Nanobody substitutions against a UmuD protein

The target is a protein from Halobacteriovoraceae annotated as UmuD, a component of error-prone SOS DNA repair.

Target sequence: MNIIQVFKPKFNEQQKGLPLYCGELSCGLFGISDDFVESYLSLDELFMRNRESTFFVRASGDSMLPEIKNGDILIVDRSYKVLDQSIVAVFHNGNPLCKKFLQRENHILLRSLNKKYSDIQICDDDELQVFGVVIGVARDFRK

The site is built mostly from strands. It includes the target's N-terminal stretch from Ile4 to Lys8, the aromatic residues Phe55, Phe91 and Phe131, the segment from Asn93 to Pro96, and Arg78, Glu127 and Gln129. The binder is a 113-residue nanobody that meets this surface with its three CDR loops and part of its framework.

Starting nanobody: EVQLVESGGGVVQPGGSLRLSCVASRITRSAGLMAWYRQTPGNQRDWLATILAEDFTFYADSVKGRFTVSRDNAKNTVYLQMNSLRPEDTALYYCRDVNREYWGQGTLVTVSS

A model of the two together, with the target as the first chain:
């Protein structure tokens, strides 16, 4: 999956966030009120451990299907340690990619979640630089 | 269409410096991932440096500490400052608009002893 745009988040520290309602919303349920508010939430507070380390990136392609779709906004944090199974944004020989990071005894693999795509084994001659760990996805369903 | 024009190449002695420029001929709407590569005859292009829209930079190990990538968004220009040049830096240098897969024609750098 290619990364086609990178954004630095814009923060407004004075915003309160939006209500987080208790329980699950079910189809056909109407009349949700403030009486059901569990707390207040900003997506910034939910995902951002450190504003300076957080970036938004736009994903392109289908190699991380079904979990990440073309046009998704990935929330990337550079402060997280990369672990086995982490979803990462990387530069591989200058190409910005989103892949699953697989640590093996003697090598690193970059794996697409879409099984139609082959693993990339990182060789000694490769330039691999981890941009950061993907910690979340935002998807806009509107046209 | 975006067209990329590299300039600033030339002949320099080892230990010298050069500054390459890459001018986009049209304003792009993308904050744009811009990168520098180089190529020697018979070899694939090697990645050197990438700059993100917010002046966030990444470097190949072979040039880290010697090369600096920067940009001037008002001029649609990306720069590569090359210091402490070595004979192995002799190559044709390209800039790339990574998202659009467009390459310039390159500028030749020769480091001769």

Numbering runs sequentially along each chain, without an antibody scheme. All structures here are models, and all binding outcomes are predicted from them rather than measured. Each step makes substitutions in the nanobody and is compared with the parent sequence, the best design up to that point.

1. The CDR2 substitutions L52D and A53Q are computed to be unfavorable. In the parent, Leu52 rests against the target's Val6 and Phe131, while Ala53 only grazes Val6. The variant cannot be placed reliably on the target. Putting a carboxylate against nonpolar side chains probably costs hydration without offering a partner, although Gln53 may also contribute.

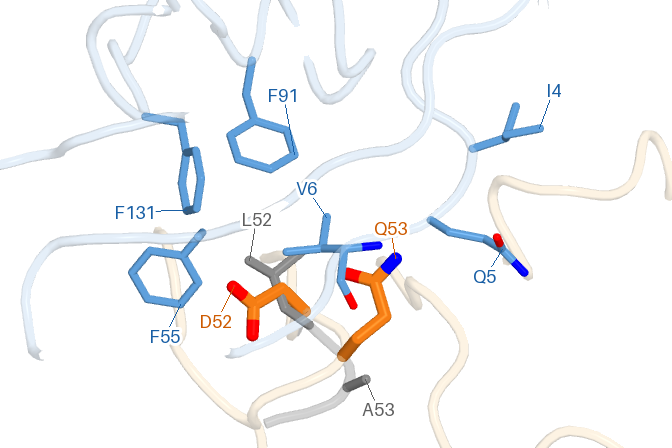
L52D and A53Q on the parent's pose near target Val6, Phe55 and Phe131, with old side chains gray, new ones orange and target residues blue. Only one of the repeated predictions is pictured each time, with dashes for its possible hydrogen bonds; the discussion ignores those that don't recur across predictions.

2. In CDR3, R96S with V98I gives an unfavorable prediction. The parent's Arg96 hydrogen-bonds to target Asn95, and its Val98 lies against target Pro96. No dependable pose emerges for the variant. Serine is likely too short to keep that bond, and isoleucine might crowd the proline.

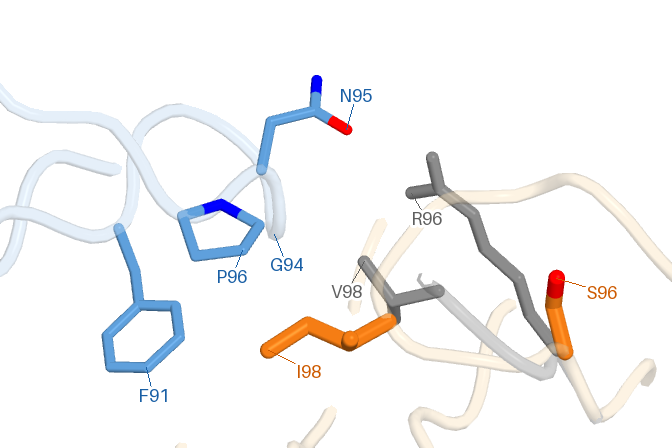
R96S and V98I laid onto the parent's pose beside target Asn95 and Pro96.

3. L33N, R96M and N99S together are computed to be unfavorable, and the binding geometry becomes uncertain. Leu33 of CDR1 covers the target's Val6 and Pro96, a nonpolar setting that should suit asparagine poorly. Methionine cannot reproduce the hydrogen bond from Arg96 to target Asn95. The parent's Asn99, which bonds to the backbone of target Ile4, changes too, so the cause remains open.

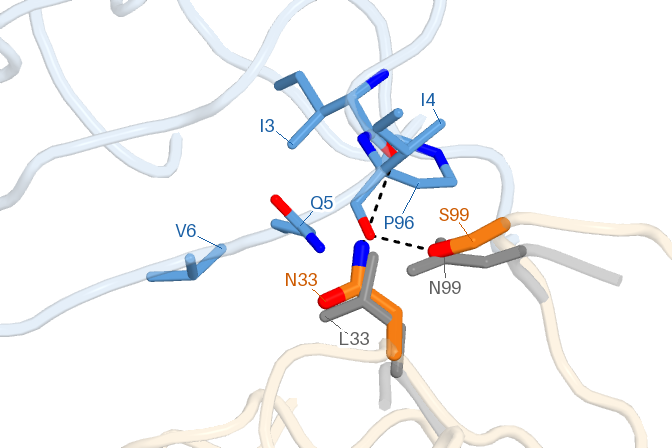
L33N and N99S near target Ile4, Val6 and Pro96.

4. For F58D with Y59S in CDR2, the computed effect is unfavorable. Phe58 sits among the target's Arg78, Phe91, Gln129 and Phe131, and Tyr59 bonds to Gln129 through its own backbone. The variant has no convincing placement. Since serine retains the backbone atoms, exchanging the Phe58 ring for a small charged group is the likelier problem.

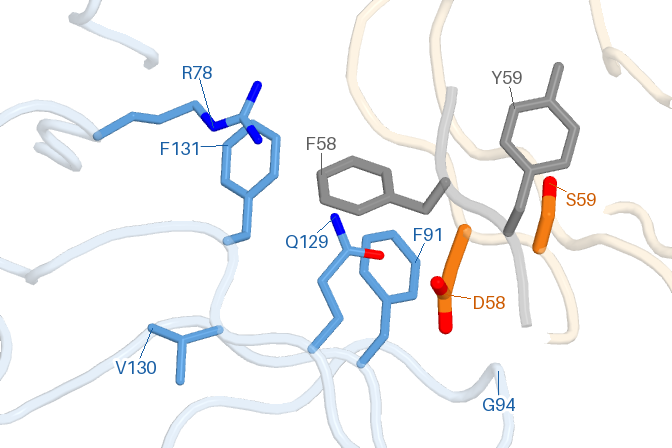
F58D and Y59S with target Arg78, Phe91, Gln129 and Phe131.

5. Pairing L52I with F58W is computed to be unfavorable. Both original side chains touch target Phe131, and the model cannot settle on a pose once they are replaced. The new residues are still hydrophobic, which suggests that shape matters: tryptophan is larger than phenylalanine, and isoleucine branches closer to the backbone than leucine.

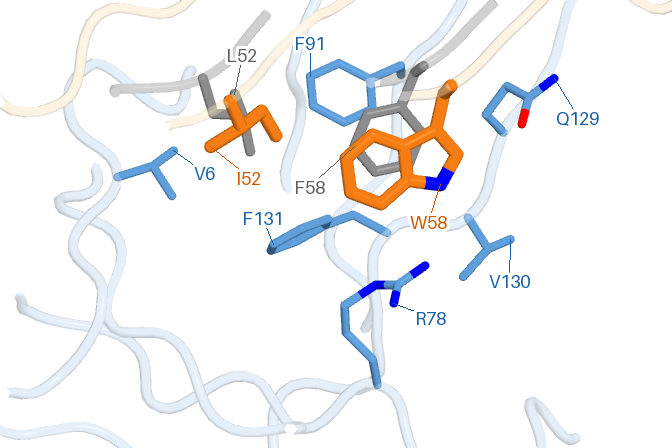
L52I and F58W near target Val6, Phe91 and Phe131.

6. The combination F56R, F58Y and N99G comes out unfavorable in the computation, with no trustworthy pose. Arginine puts a charge where the binder's Phe56 lies against target Phe55. Tyrosine adds a hydroxyl near the target's aromatic rings, and glycine removes the side chain that reaches target Ile4. Any of these could be responsible.

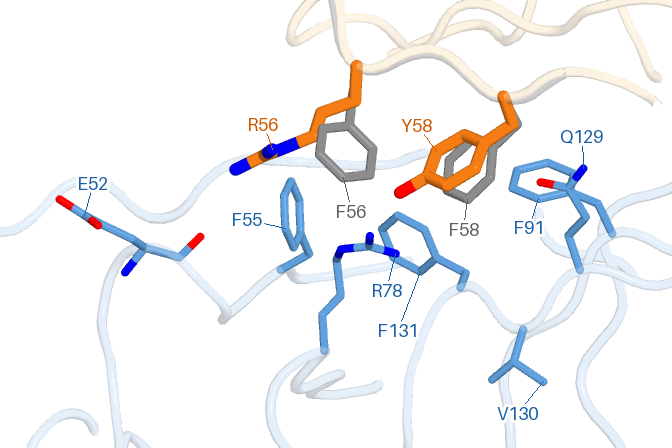
F56R and F58Y laid onto the parent's pose near target Phe55, Arg78, Phe91 and Phe131.

7. F58N alone is computed to be unfavorable. The variant again lacks a reliable placement, and here a single substitution accounts for it. A small amide presumably cannot replace the ring's packing against target Phe91 and Phe131. Together with the aspartate, tryptophan and tyrosine variants, this suggests a space well matched to phenylalanine.

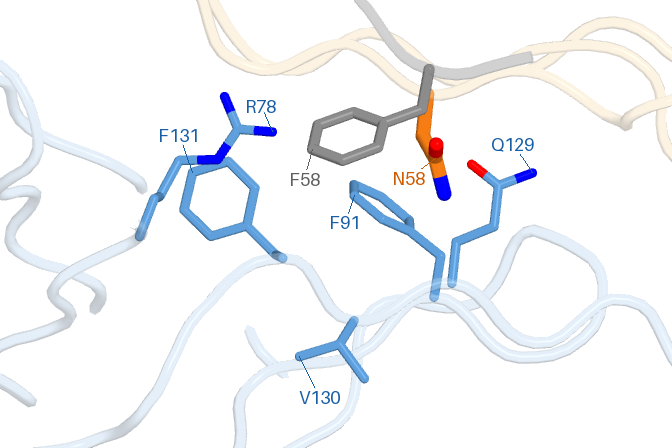
F58N among target Arg78, Phe91, Gln129 and Phe131.

8. A31N, L33I and F56I are jointly computed to be favorable. Ala31 has no consistent contact, whereas Asn31 reaches target Gln5. Ile33 keeps the contact with target Pro96 and meets Ile3 in place of Val6. Ile56 stays on target Phe55 and adds Phe131. Wider coverage of the nonpolar surface may explain the gain, though no one substitution can take the credit. This variant becomes the parent sequence.

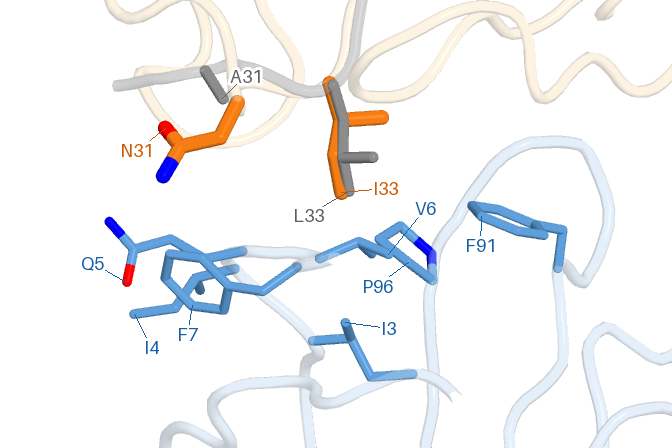
A31N and L33I beside target Ile3, Gln5, Val6 and Pro96.

9. The computed effect of L52V is favorable. Valine touches the target's Val6, Phe91 and Phe131, just as leucine does in the parent. The differences lie elsewhere: binder Ile33 gains target Val6 and Phe91, and binder Ile56 gains target Arg78, while Asn99 loses its packing against target Ile4. The shorter side chain plausibly lets its neighbors settle closer. L52V is carried forward.

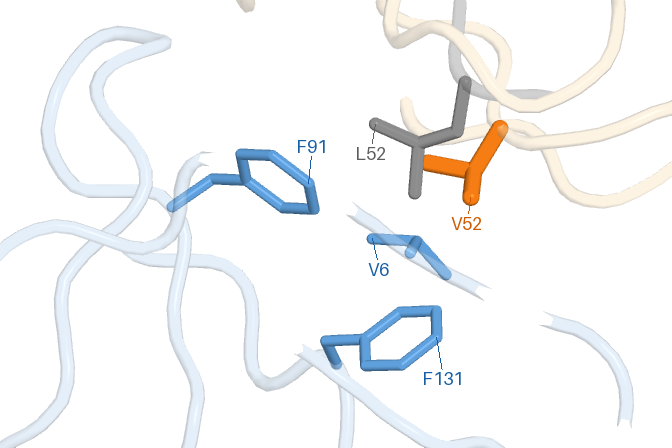
L52V against target Val6, Phe91 and Phe131.

10. N99S, in CDR3, is computed to be about neutral. Serine hydrogen-bonds to the backbone of target Ile4, as asparagine does, so either small polar residue appears adequate. A new backbone-to-backbone bond between binder Asn31 and target Val6 brings no clear benefit. The parent sequence keeps Asn99.

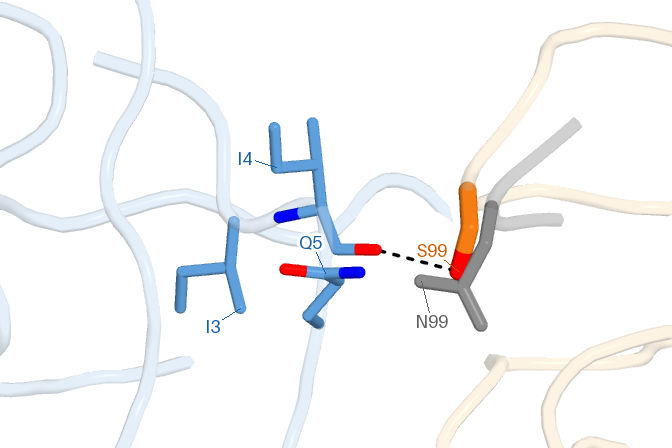
N99S beside target Ile3, Ile4 and Gln5.

11. With I56L and R96T, the prediction is unfavorable. Leu56 preserves the contacts of isoleucine with the target's Phe55, Arg78 and Phe131. Thr96, however, makes no lasting contact, and the hydrogen bond to target Asn95 disappears. That loss is the more evident explanation and fits the earlier serine and methionine variants, although position 96 never changes alone.

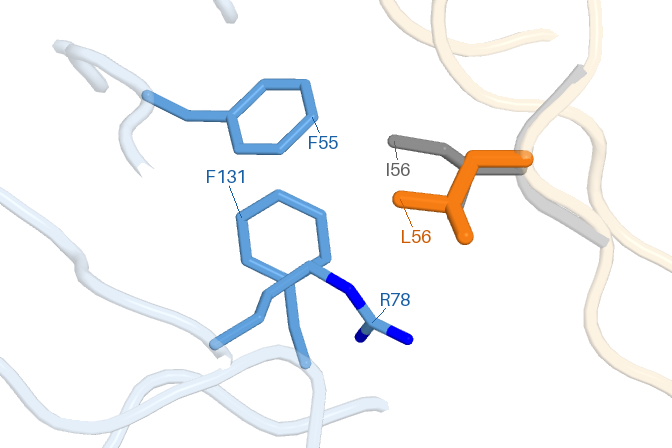
I56L with target Phe55, Arg78 and Phe131.

12. N31F plus N99K is computed to be unfavorable. In this parent Asn31 only brushes the target's Val6 and Phe7, and the larger phenylalanine merely brushes Val6. Lys99 lies against target Gln5 but gives up the bond to the Ile4 backbone. The variant thus seems to sacrifice a hydrogen bond for little useful packing.

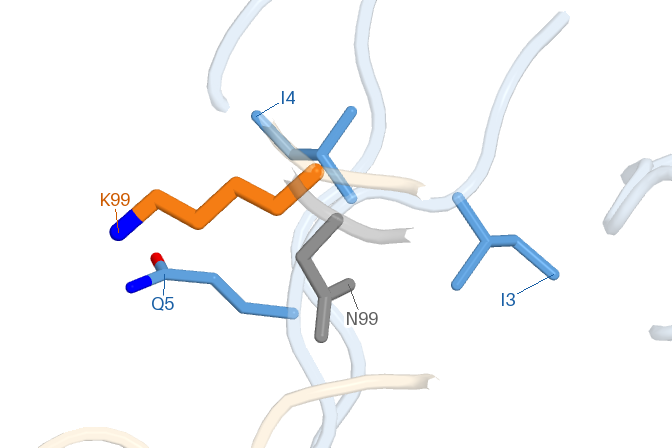
N99K near target Ile3, Ile4 and Gln5.

13. The aromatic substitutions N31W and V52Y are computed to be strongly unfavorable, and the model finds no credible arrangement of the complex. Val52 is surrounded by the target's Val6, Phe91 and Phe131, where even leucine fares less well, so tyrosine probably overfills the space. Tryptophan at the interface edge may add to the penalty.

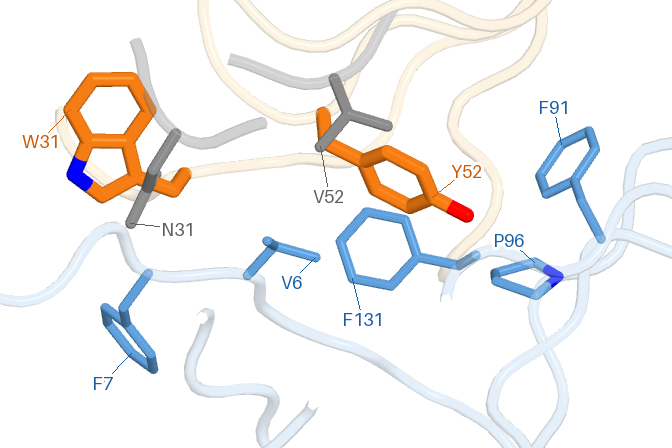
N31W and V52Y near target Val6, Phe7, Phe91 and Phe131.

14. Combining N99S with E101D leaves the computed outcome essentially unchanged. Ser99 again maintains the bond to the backbone of target Ile4. Neither glutamate nor aspartate at binder position 101 engages the target consistently, so shortening this acid has little to disturb. The parent sequence stays.

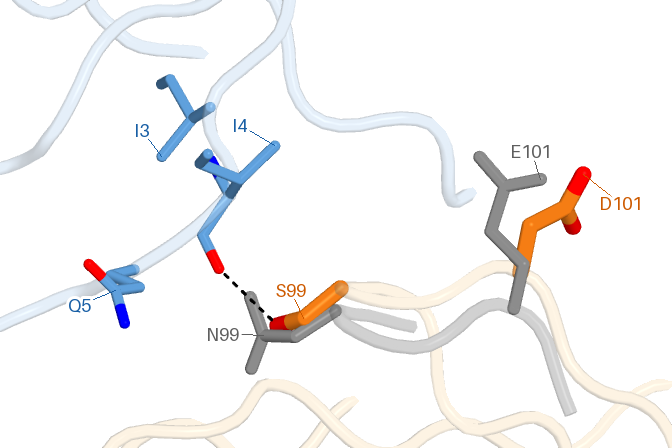
N99S and E101D, shown with target Ile3, Ile4 and Gln5.

15. R29S with A53I is computed to be favorable. Binder position 29, in CDR1, has no regular contact before or after. In CDR2, Ala53 also lacks one, but Ile53 reaches the target's Val6 and Phe55. Covering this extra hydrophobic surface is the likely source of the gain, though an indirect effect of removing the arginine cannot be excluded. Both substitutions enter the parent sequence.

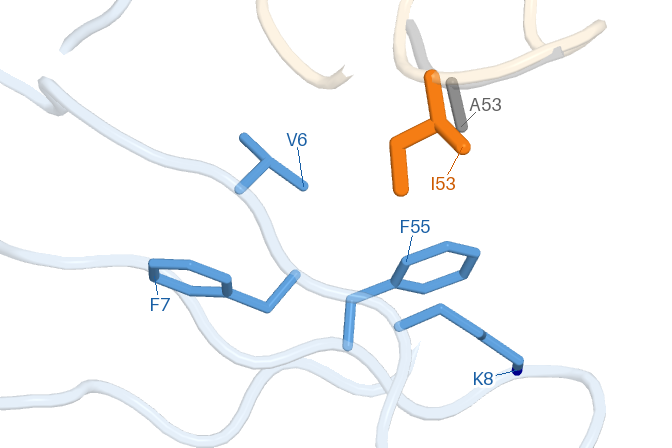
A53I near target Val6, Phe7, Lys8 and Phe55.

16. For G32N, I53V and N99S, the computed result is unfavorable. Asn32 adds a hydrogen bond to target Gln5, Ser99 restores the bond to Ile4 that has faded in this parent, and Val53 still touches target Val6 and Phe55. Binder residues 31, 33 and 54 also gain contacts with target Phe7, Ile3 and Lys8, respectively, but Val52 loses target Phe91. The contacts do not clearly explain the result, though looser central packing may outweigh gains at the edge.

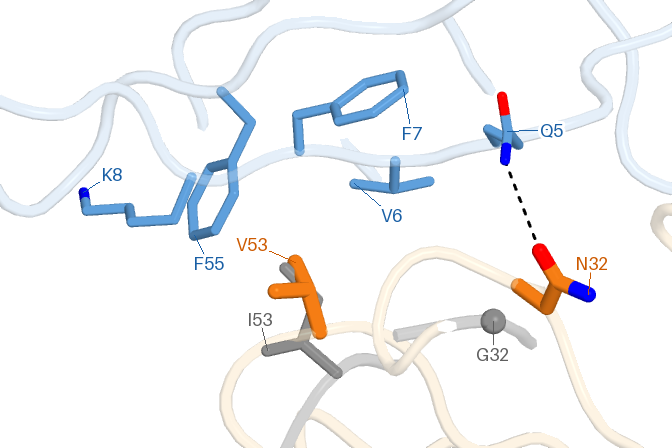
G32N and I53V near target Gln5, Val6 and Phe55.

The best design overall comes from step 15 and carries R29S, A31N, L33I, L52V, A53I and F56I. Its interface is modeled with confidence, and its predicted binding is far more favorable than that of the starting nanobody.

Final nanobody: EVQLVESGGGVVQPGGSLRLSCVASRITSSNGIMAWYRQTPGNQRDWLATIVIEDITFYADSVKGRFTVSRDNAKNTVYLQMNSLRPEDTALYYCRDVNREYWGQGTLVTVSS

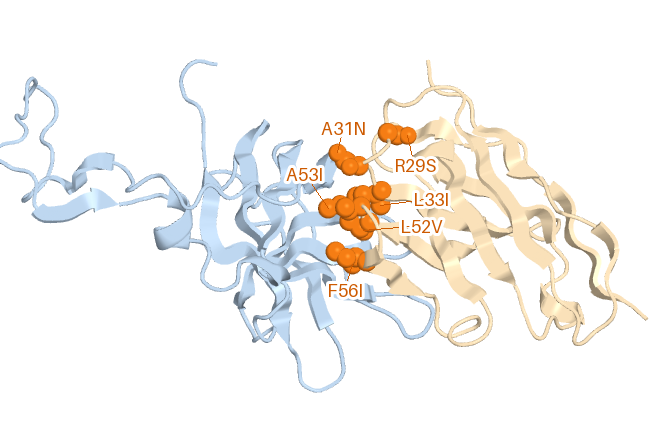
The final complex, with the target pale blue, the binder pale orange and side chains that differ from the start as orange spheres.

The predictions favor a closely fitted hydrophobic surface over the target's Val6, Phe55, Phe91, Pro96 and Phe131. The binder supplies it with isoleucine at 33, 53 and 56, the smaller valine at 52, and phenylalanine at 58, with Val98 against target Pro96. Single substitutions support Val52 and Phe58 directly, while the evidence for the isoleucines comes from combined changes.

Around this center, the models favor keeping binder Arg96 for its bond to target Asn95, and accept either asparagine or serine at 99. The binder's Tyr37, Trp47, Thr50, Ala60 and Asp61 also meet the target, but their preferences are untested.

The predictions argue against charged or polar groups in the hydrophobic center, a bulky ring at 52, and replacing Phe58. Large aromatics at 31 show no benefit, and extra hydrogen bonds at the rim do not by themselves assure better predicted binding.